The target is a YcfA-like protein.

Target sequence: MDSREVVKRLKADGWRVVDQPGSHLQLKHPIKRGRVTVPHPEKDLKPGTLRSIEKQSGVSMRKT

Starting nanobody, numbered sequentially along the chain: EVQLVESGGGVVQPGGSLRLSCAASGFTISRYVMYWYRQAAGIERELIASINVNGRPHYVDSVKGRFTISRDNSENTMYLQMNSLRAEDTGLYYCARPLVDPDDDDYYYRNYRLYWGQGTLVTVSS

Folding the sequences together gives this model.
Amino acid sequence: MDSREVVKRLKADGWRVVDQPGSHLQLKHPIKRGRVTVPHPEKDLKPGTLRSIEKQSGVSMRKT
Amino acid sequence: EVQLVESGGGVVQPGGSLRLSCAASGFTISRYVMYWYRQAAGIERELIASINVNGRPHYVDSVKGRFTISRDNSENTMYLQMNSLRAEDTGLYYCARPLVDPDDDDYYYRNYRLYWGQGTLVTVSS
């Protein structure tokens, strides 16, 4: 899955980019706790990375 | 032109209820994360609730269990049902929408400013 699609889904849930150290986006939600880290740009995120993003964000990363 | 118009504010007694409306025009409300903020006199605006694109709500602790955010996509309108109102809920209530389109390839938060309505006043007094 392309990292642009991952970020699009996170933004639709209300996550917003707050920093980009190196090639990793850091996202925060104004109400939900915690932080989400997304390798970006990345054409094809590994399944383990997608599962970690799902756990951090509560947003599905399954292909549809 | 993007417009947000809040309504439904008024004066109520503690323990009372109000339903606020946010009529949206110039965009489709279900395509954006939408917010309710409130502002007491002399204080910065406080985020109190959000509804995401798929309709899932989130609340700050001070209103959780008392307030319910919802929307009606056919009316392009968002609502805030406020129950068990307290004096500290007194303030000007605003709905808000992000400036940035969800499909925008923006990596930085500097473009996430909000469109605001004019606000509707809620006064809770005994």
């Amino acid at each position: 899955m392309d990292s642009r699609e991952v970020v699009k889904r996170l933004k639709a849930d209300g996550w917003r980019v707050v920093d980009q150290p190196g090639s990793h986006l850091q996202l925060k939600h104004p109400i939900k706790r915690g932080r989400v880290t997304v390798p970006h740009p990345e054409k094809d995120l590994k399944p383990g990375t997608l599962r970690s993003i799902e756990k951090q964000s509560g947003v599905s990363m399954r292909k549809t | 032109e993007v417009q947000l118009v809040e309504s439904g504010g008024g004066v109520v007694q503690p323990g009372g209820s109000l339903r606020l409306s946010c009529a949206a025009s110039g965009f489709t409300i279900s395509r954006y994360v939408m917010y309710w903020y409130r502002q007491a006199a002399g204080i910065e605006r406080e985020l109190i609730a959000s509804i995401n694109v798929n309709g899932r709500p989130h609340y700050v602790d001070s209103v959780k269990g008392r307030f319910t955010i919802s929307r009606d996509n056919s009316e392009n309108t968002m609502y805030l049902q406020m129950n068990s109102l307290r004096a500290e809920d007194t303030g000007l209530y605003y709905c808000a929408r992000p400036l940035v389109d969800p499909d925008d390839d923006d990596y930085y938060y500097r473009n996430y400013r909000l469109y605001w309505g004019q606000g509707t006043l809620v006064t809770v007094s005994s």

All structures and binding outcomes described here are computed predictions, not measurements.

## Mutant 1: Tyr59Ala

The Tyr59Ala mutant is predicted to bind about as well as the starting nanobody. Binder Tyr59, in CDR2, only grazes target Ile31, and alanine does the same, so the aromatic ring appears to add little. The starting nanobody remains the parent sequence, the best design so far and the basis for the next mutant.

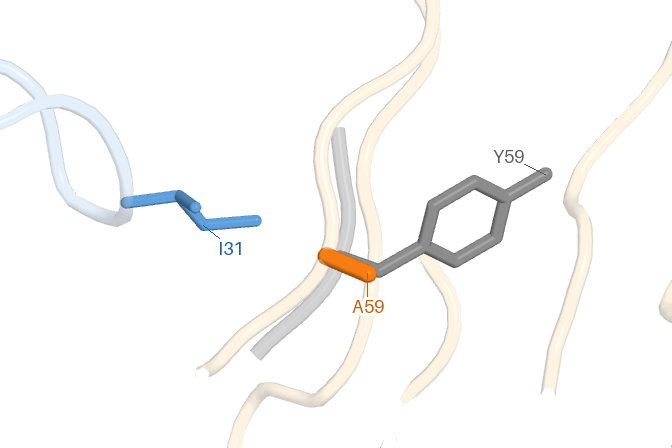
Tyr59Ala beside target Ile31, with the old side chain in gray, the new one in orange and the target in blue. These views use one predicted model apiece and draw its polar contacts as dashes; the text goes by what most predictions agree on, which may be fewer bonds.

## Mutant 2: Tyr35Asp/Arg56Asn

Tyr35Asp/Arg56Asn makes little difference to predicted binding. In CDR1, Tyr35 rests against target Pro30, while Arg56 in CDR2 brushes target Gly58. Neither replacement keeps a stable contact, so both interactions seem dispensable in this background. The parent sequence is unchanged.

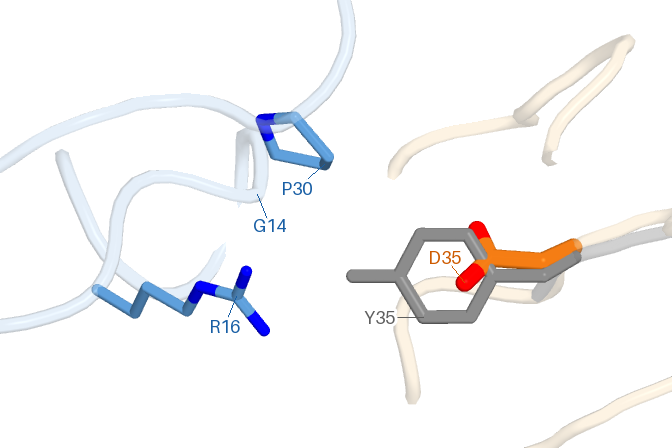
Tyr35Asp with target Gly14, Arg16 and Pro30.

## Mutant 3: Val33Tyr

The predicted consequence of Val33Tyr is greatly weakened binding. Val33 in CDR1 fits against target Ala12 and Gly14, where a helix gives way to a loop. With tyrosine, the nanobody cannot be placed reliably on the target. These small target residues probably allow a close approach that leaves no room for a ring.

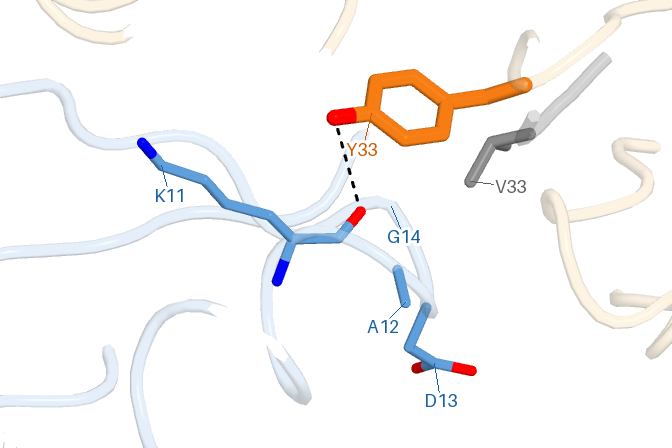
Val33Tyr with target Lys11, Ala12, Asp13 and Gly14.

## Mutant 4: His58Ala/Val100Arg

With His58Ala/Val100Arg, predicted binding goes up sharply. His58 in CDR2 lies against target Ile31 and Lys32, whereas alanine keeps only the Ile31 contact. CDR3 position 100 has no lasting contact as either valine or arginine, but binder Tyr107 gains packing against target Val7 and Val17.

A smaller residue at 58 may let the nanobody settle more closely, or Arg100 may reshape CDR3; the two effects cannot be separated. Both mutations enter the parent sequence.

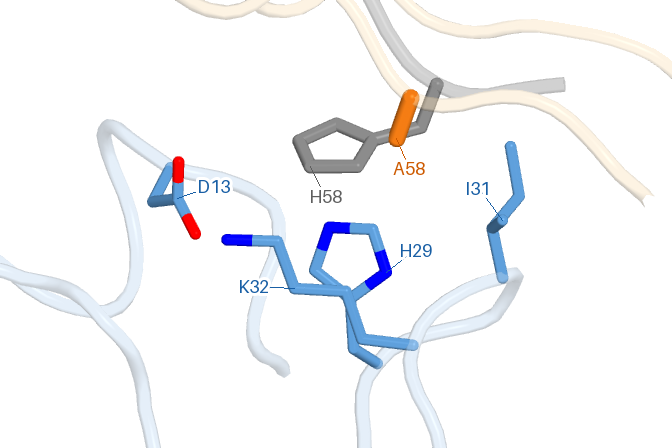
His58Ala with target Asp13, His29, Ile31 and Lys32.

## Mutant 5: Tyr108Ser

The Tyr108Ser mutant is expected to bind more strongly than the parent sequence. Tyr108 in CDR3 only skims target Val17 and Gln20, and serine makes no persistent contact. However, binder Pro102 now meets target Lys11, and binder Tyr109 meets target Asp19. Removing a bulky, poorly engaged ring may help the rest of the loop fit. The mutation is carried forward.

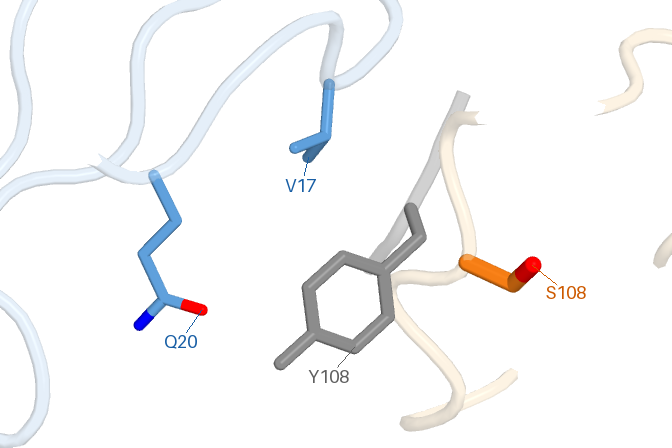
Tyr108Ser with target Val17 and Gln20.

## Mutant 6: Tyr35Gly/Asp105Asn

Tyr35Gly/Asp105Asn makes modelled binding much weaker. Glycine gives up the packing on target Pro30, and neutral Asn105 in CDR3 loses the salt bridge that aspartate forms with target Arg4. The nanobody shifts, and its Tyr109 leaves target Val17. Because mutant 2 tolerates losing the Tyr35 ring, glycine's flexibility or the missing charge pair is a likelier cause.

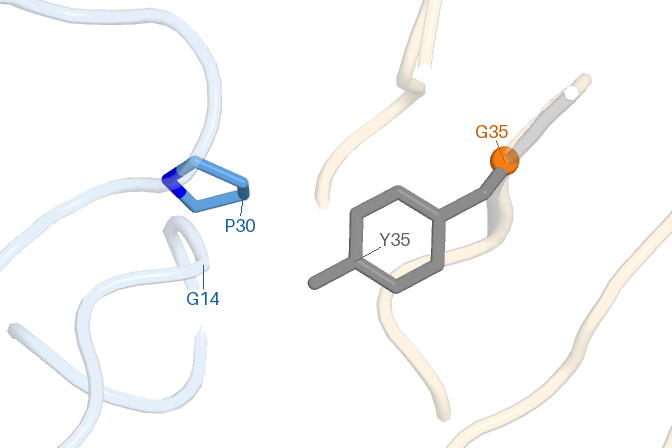
Tyr35Gly with target Gly14 and Pro30.

## Mutant 7: Tyr59His

The computed consequence of Tyr59His is preserved binding. Histidine, like tyrosine, makes only glancing contact with target Ile31. Neighbouring binder Val60 gains packing on the same residue without evident benefit. Position 59 again looks peripheral, and the parent sequence keeps tyrosine.

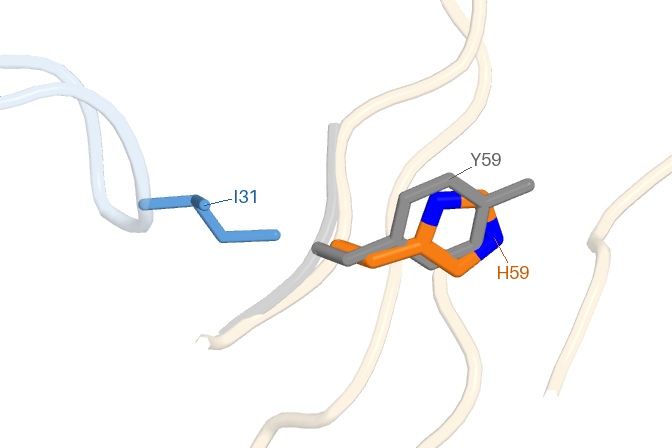
Tyr59His beside target Ile31.

## Mutant 8: Asn52Asp

When Asn52Asp is introduced, predicted binding drops steeply. Asn52 in CDR2 packs against target Asp13 and hydrogen-bonds to it. Aspartate retains the shape and packing but replaces that bond with two closely spaced negative charges, whose repulsion probably explains the decline. Binder Pro102 also loses contact with target Lys11.

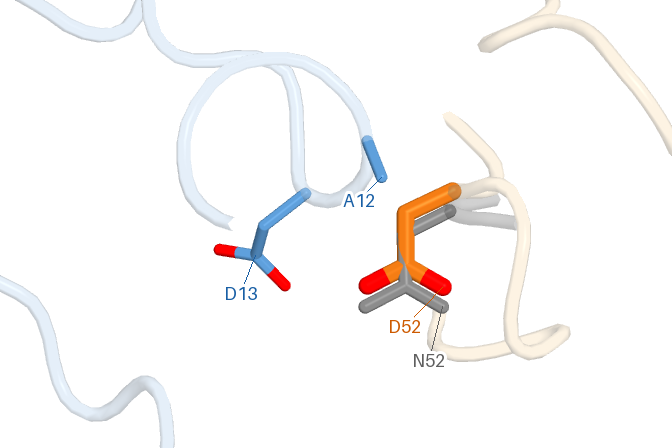
Asn52Asp with target Ala12 and Asp13.

## Mutant 9: Asn111Asp/Tyr112Leu

The Asn111Asp/Tyr112Leu mutant is predicted to bind more weakly than the parent sequence. CDR3 position 111 has no stable contact in either form, and leucine preserves the packing of Tyr112 on target Arg16. The changes lie elsewhere in the loop: Arg110 gains packing and a hydrogen bond to the backbone at target Val18, but Tyr109 leaves target Val17 and Val18, and Pro102 leaves target Lys11. The exchange appears unfavorable, though neither mutation is isolated as its cause.

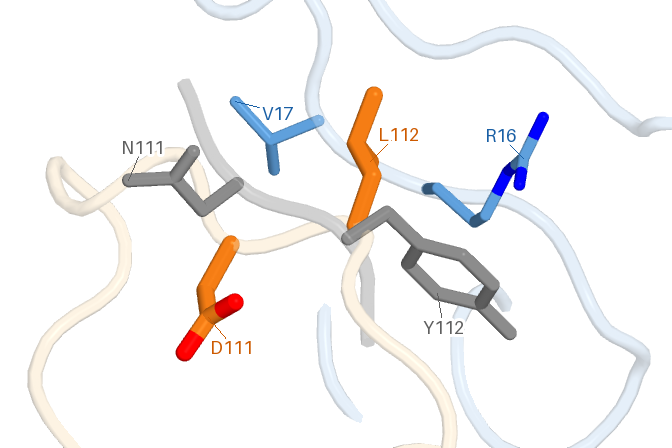
Asn111Asp/Tyr112Leu with target Arg16 and Val17.

## Mutant 10: Tyr59Lys/Tyr107His

Tyr59Lys/Tyr107His leaves modelled binding about the same. Lys59 still just grazes target Ile31, against which binder Val60 now packs. Tyr107 in CDR3 covers a largely hydrophobic patch of target Val7, Val17, Leu25 and His40. The smaller histidine ring keeps all but Val17 and adds a hydrogen bond to target Lys11, which may compensate. Neither mutation is retained.

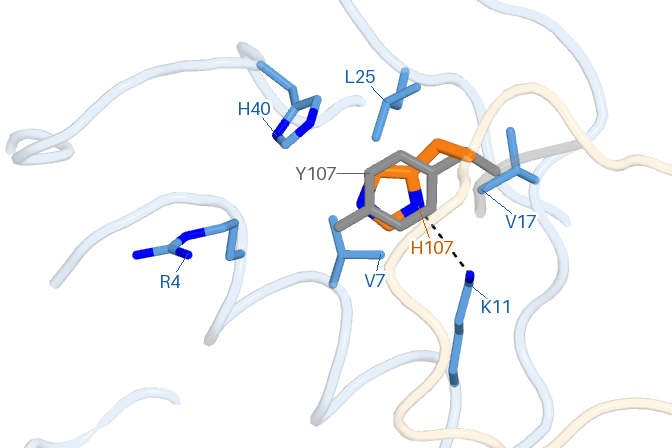
Tyr107His with target Arg4, Val7, Lys11, Val17, Leu25 and His40.

## Mutant 11: Ser108Asp/Tyr112Leu

The expected consequence of Ser108Asp/Tyr112Leu is weakened binding. Unlike serine, Asp108 lightly touches target Lys11, Arg16 and Val17, while Leu112 keeps only a trace of tyrosine's packing on target Arg16. Binder Tyr107 loses target Val7 and His40, and binder Pro102 loses target Lys11. This loosening of CDR3 seems to outweigh a new contact between binder Val60 and target Ile31.

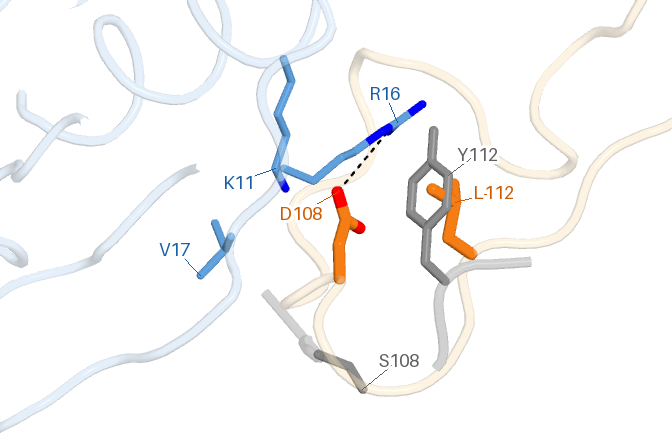
Ser108Asp/Tyr112Leu with target Lys11, Arg16 and Val17.

## Mutant 12: Arg110Lys/Tyr112Leu

With Arg110Lys/Tyr112Leu, predicted binding goes up. Arg110 has no lasting contact, whereas Lys110 makes a backbone hydrogen bond with target Arg16 and lies against target Val18 and Asp19. Leu112 maintains the packing on target Arg16. Binder Pro102 and Tyr109 lose the same contacts as in mutant 9, but the new hold on the target strand apparently more than compensates.

Tyr112Leu also occurs in two mutants predicted to be weaker, which points toward Lys110, although neither mutation is tested alone. Both join the parent sequence.

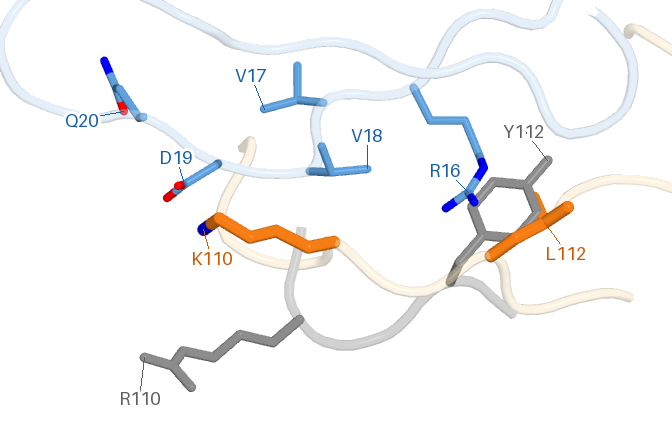
Arg110Lys/Tyr112Leu along target residues Arg16 to Gln20.

## Mutant 13: Ala58Leu/Asp104Ser

The Ala58Leu/Asp104Ser mutant is expected to bind more weakly than the new parent sequence. Leu58 reaches target Lys32 as well as Ile31, as histidine does. Ser104 in CDR3 keeps the backbone hydrogen bond to target Lys11 but removes a negative charge near it. Binder Lys110 loses its bond to target Arg16, although binder Tyr107 and Tyr109 gain packing. Either the bulk at 58 or the lost charge could be responsible.

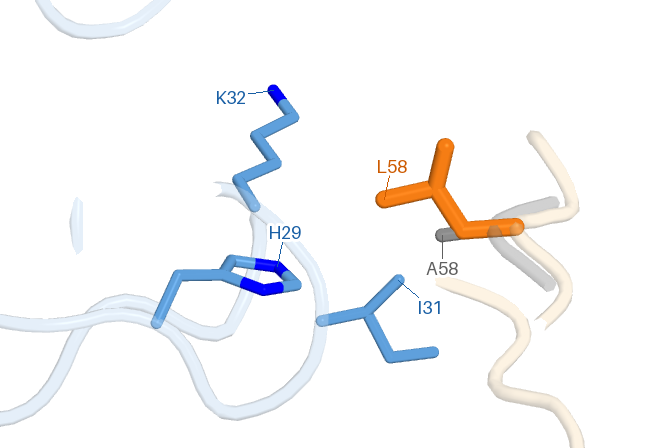
Ala58Leu with target His29, Ile31 and Lys32.

## Mutant 14: Asn52Gln/Asp103Thr

Asn52Gln/Asp103Thr makes predicted binding far weaker. In the parent sequence, Asn52 hydrogen-bonds to target Asp13, and Asp103 in CDR3 brushes target Lys8. The mutant has no reliably modelled orientation, so its contacts cannot be read. Glutamine may be too long for the hydrogen bond, and threonine removes a charge complementary to the lysine.

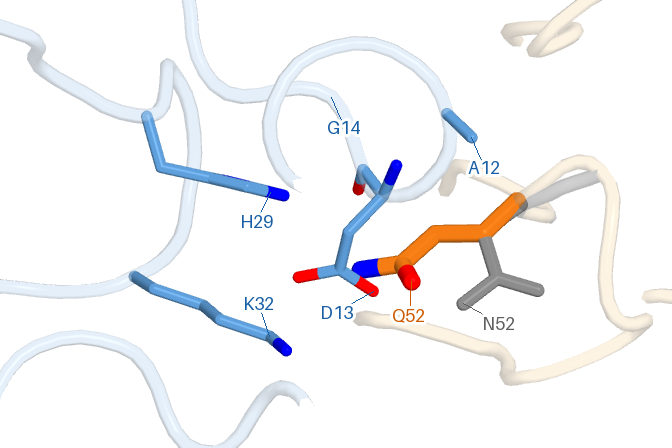
Asn52Gln, overlaid on the parent sequence's pose, with target Ala12, Asp13, Gly14, His29 and Lys32.

## Mutant 15: Ser50Asp/Asp103Gln

The modelled consequence of Ser50Asp/Asp103Gln is severely weakened binding. Ser50 in CDR2 skims target His29 and Ile31, whereas aspartate packs against Ile31. Gln103 likewise makes fuller contact with target Lys8, and binder Pro102 regains target Lys11. In CDR1, however, Val33 loses target Ala12 and Asp13, and Tyr35 loses target Pro30. A carboxylate against a hydrophobic residue may displace this side of the nanobody, and losing the charge at 103 may add to the cost.

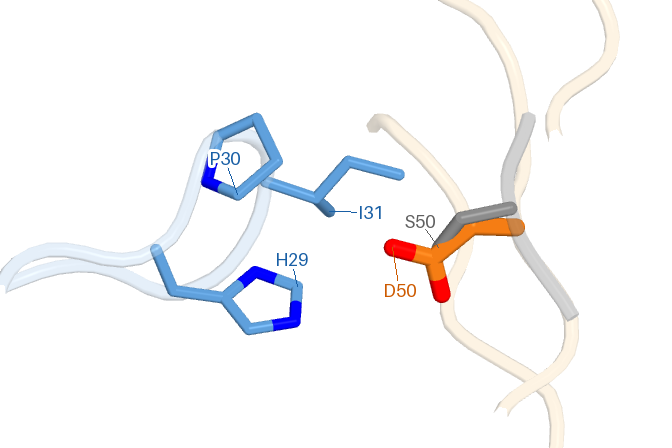
Ser50Asp with target His29, Pro30 and Ile31.

## Mutant 16: Asp104Trp/Tyr107Trp

When Asp104Trp/Tyr107Trp is introduced, computed binding goes down. Trp104 retains the backbone hydrogen bond to target Lys11. Trp107 keeps target Val17 but loses Val7, Leu25 and His40, suggesting that the larger ring fits this patch poorly. Binder Pro102 gains target Lys11 and Ala12 without making up the difference. As in mutant 13, removal of the charge at 104 may contribute.

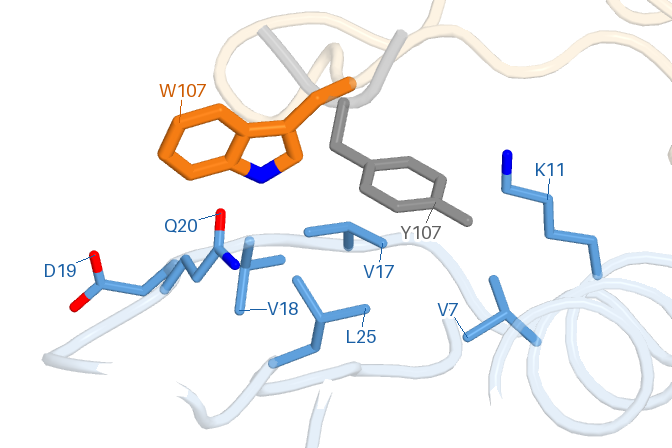
Tyr107Trp with target Val7, Lys11, Val17 to Gln20, and Leu25.

## Mutant 17: Pro98Ser

The Pro98Ser mutant is predicted to bind much more weakly than the parent sequence. Pro98, at the base of CDR3, has no stable target contact, and serine only grazes target Arg16. Elsewhere, binder Val33 loses target Asp13, binder Tyr107 loses target Val17, and binder Lys110 loses its bond to target Arg16, while binder Pro102 and Tyr109 gain packing. These scattered changes suggest that proline's rigid backbone holds the loop in shape.

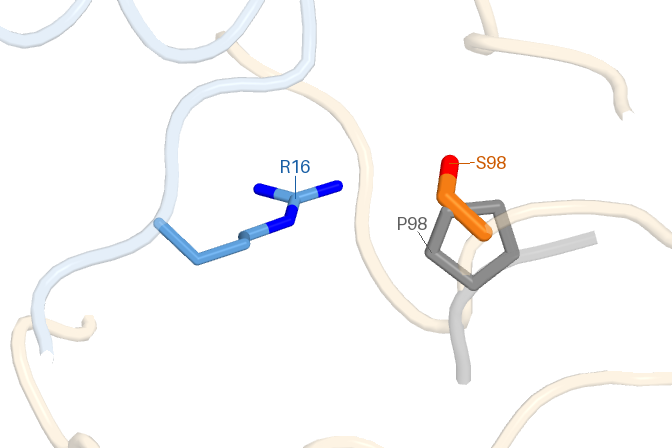
Pro98Ser beside target Arg16.

## Mutant 18: Val33Leu

Val33Leu makes expected binding much weaker. Val33 nestles against target Ala12, Asp13 and Gly14, but with leucine no dependable bound arrangement emerges. Leucine is also hydrophobic and only one carbon larger. Together with Val33Tyr, this suggests a tight limit on size or shape.

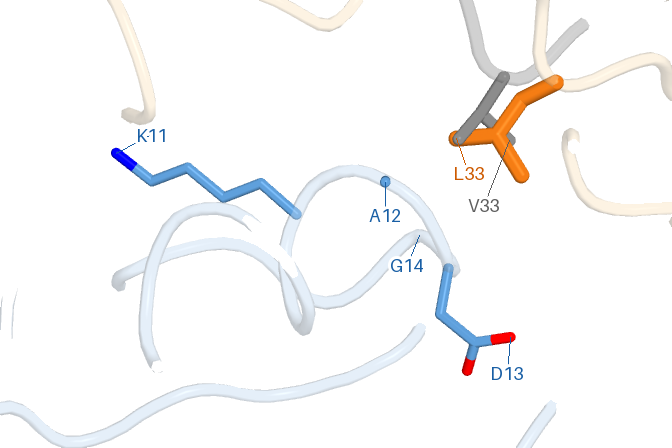
Val33Leu with target Lys11, Ala12, Asp13 and Gly14.

## Mutant 19: Asp103Ile

The predicted consequence of Asp103Ile is a large loss of binding. Asp103 forms a salt bridge with target Lys8 in the starting nanobody but only brushes it in the parent sequence. Isoleucine packs on that lysine and takes a backbone hydrogen bond to target Lys11, while binder Asp104 loses its own. Binder Tyr107 also leaves target Val7 and Leu25.

Gains elsewhere, including a salt bridge from binder Asp105 to target Arg16, do not compensate. All three mutants lacking Asp103 fare much worse, suggesting that its charge or its influence on loop shape matters.

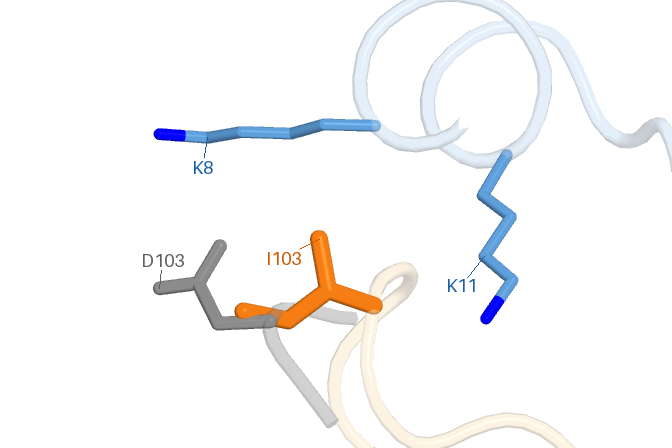
Asp103Ile with target Lys8 and Lys11.

## Final design and target preferences

Mutant 12 is the best design overall. It carries His58Ala/Val100Arg/Tyr108Ser/Arg110Lys/Tyr112Leu, has a confidently modelled interface, and is predicted to bind far more strongly than the starting nanobody.

Final sequence: EVQLVESGGGVVQPGGSLRLSCAASGFTISRYVMYWYRQAAGIERELIASINVNGRPAYVDSVKGRFTISRDNSENTMYLQMNSLRAEDTGLYYCARPLRDPDDDDYSYKNLRLYWGQGTLVTVSS

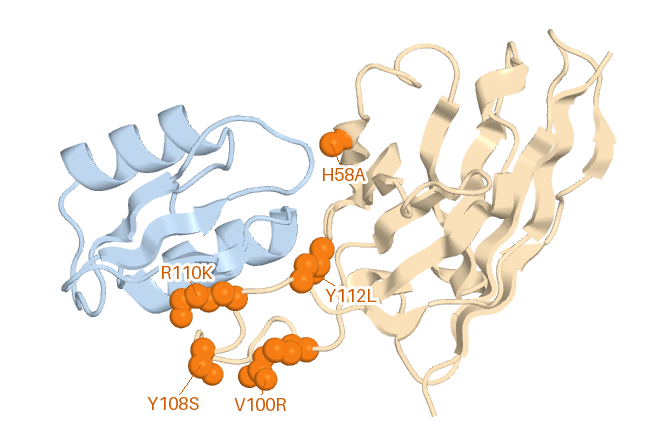
The final complex, with the target in pale blue, the binder in pale orange and side chains that differ from the start as orange spheres.

Around target Ala12 to Gly14, the predictions favor a close fit: a compact valine at binder position 33, a neutral asparagine at 52 bonding to target Asp13, and a backbone hydrogen bond from Val53 to target Ala12. Binder Tyr35, framework Leu47 and a small Ala58 cover target Pro30 and Ile31, while position 59 accepts varied side chains.

In CDR3, they favor a single aromatic ring at 107 on target Val7, Val17, Leu25 and His40, with Lys110 and Leu112 along the target strand from Arg16 to Asp19. They also favor aspartates at 103 and 104 near target Lys8 and Lys11, a small serine at 108, and proline at 98, which probably supports the loop.

The clearest changes to avoid are a larger residue at 33, a negative charge at 52, and replacement of Pro98 or Asp103. Paired mutations also argue, less directly, against glycine at 35, aspartate at 50, bulk at 58, loss of the charge at 105 and tryptophan at 107.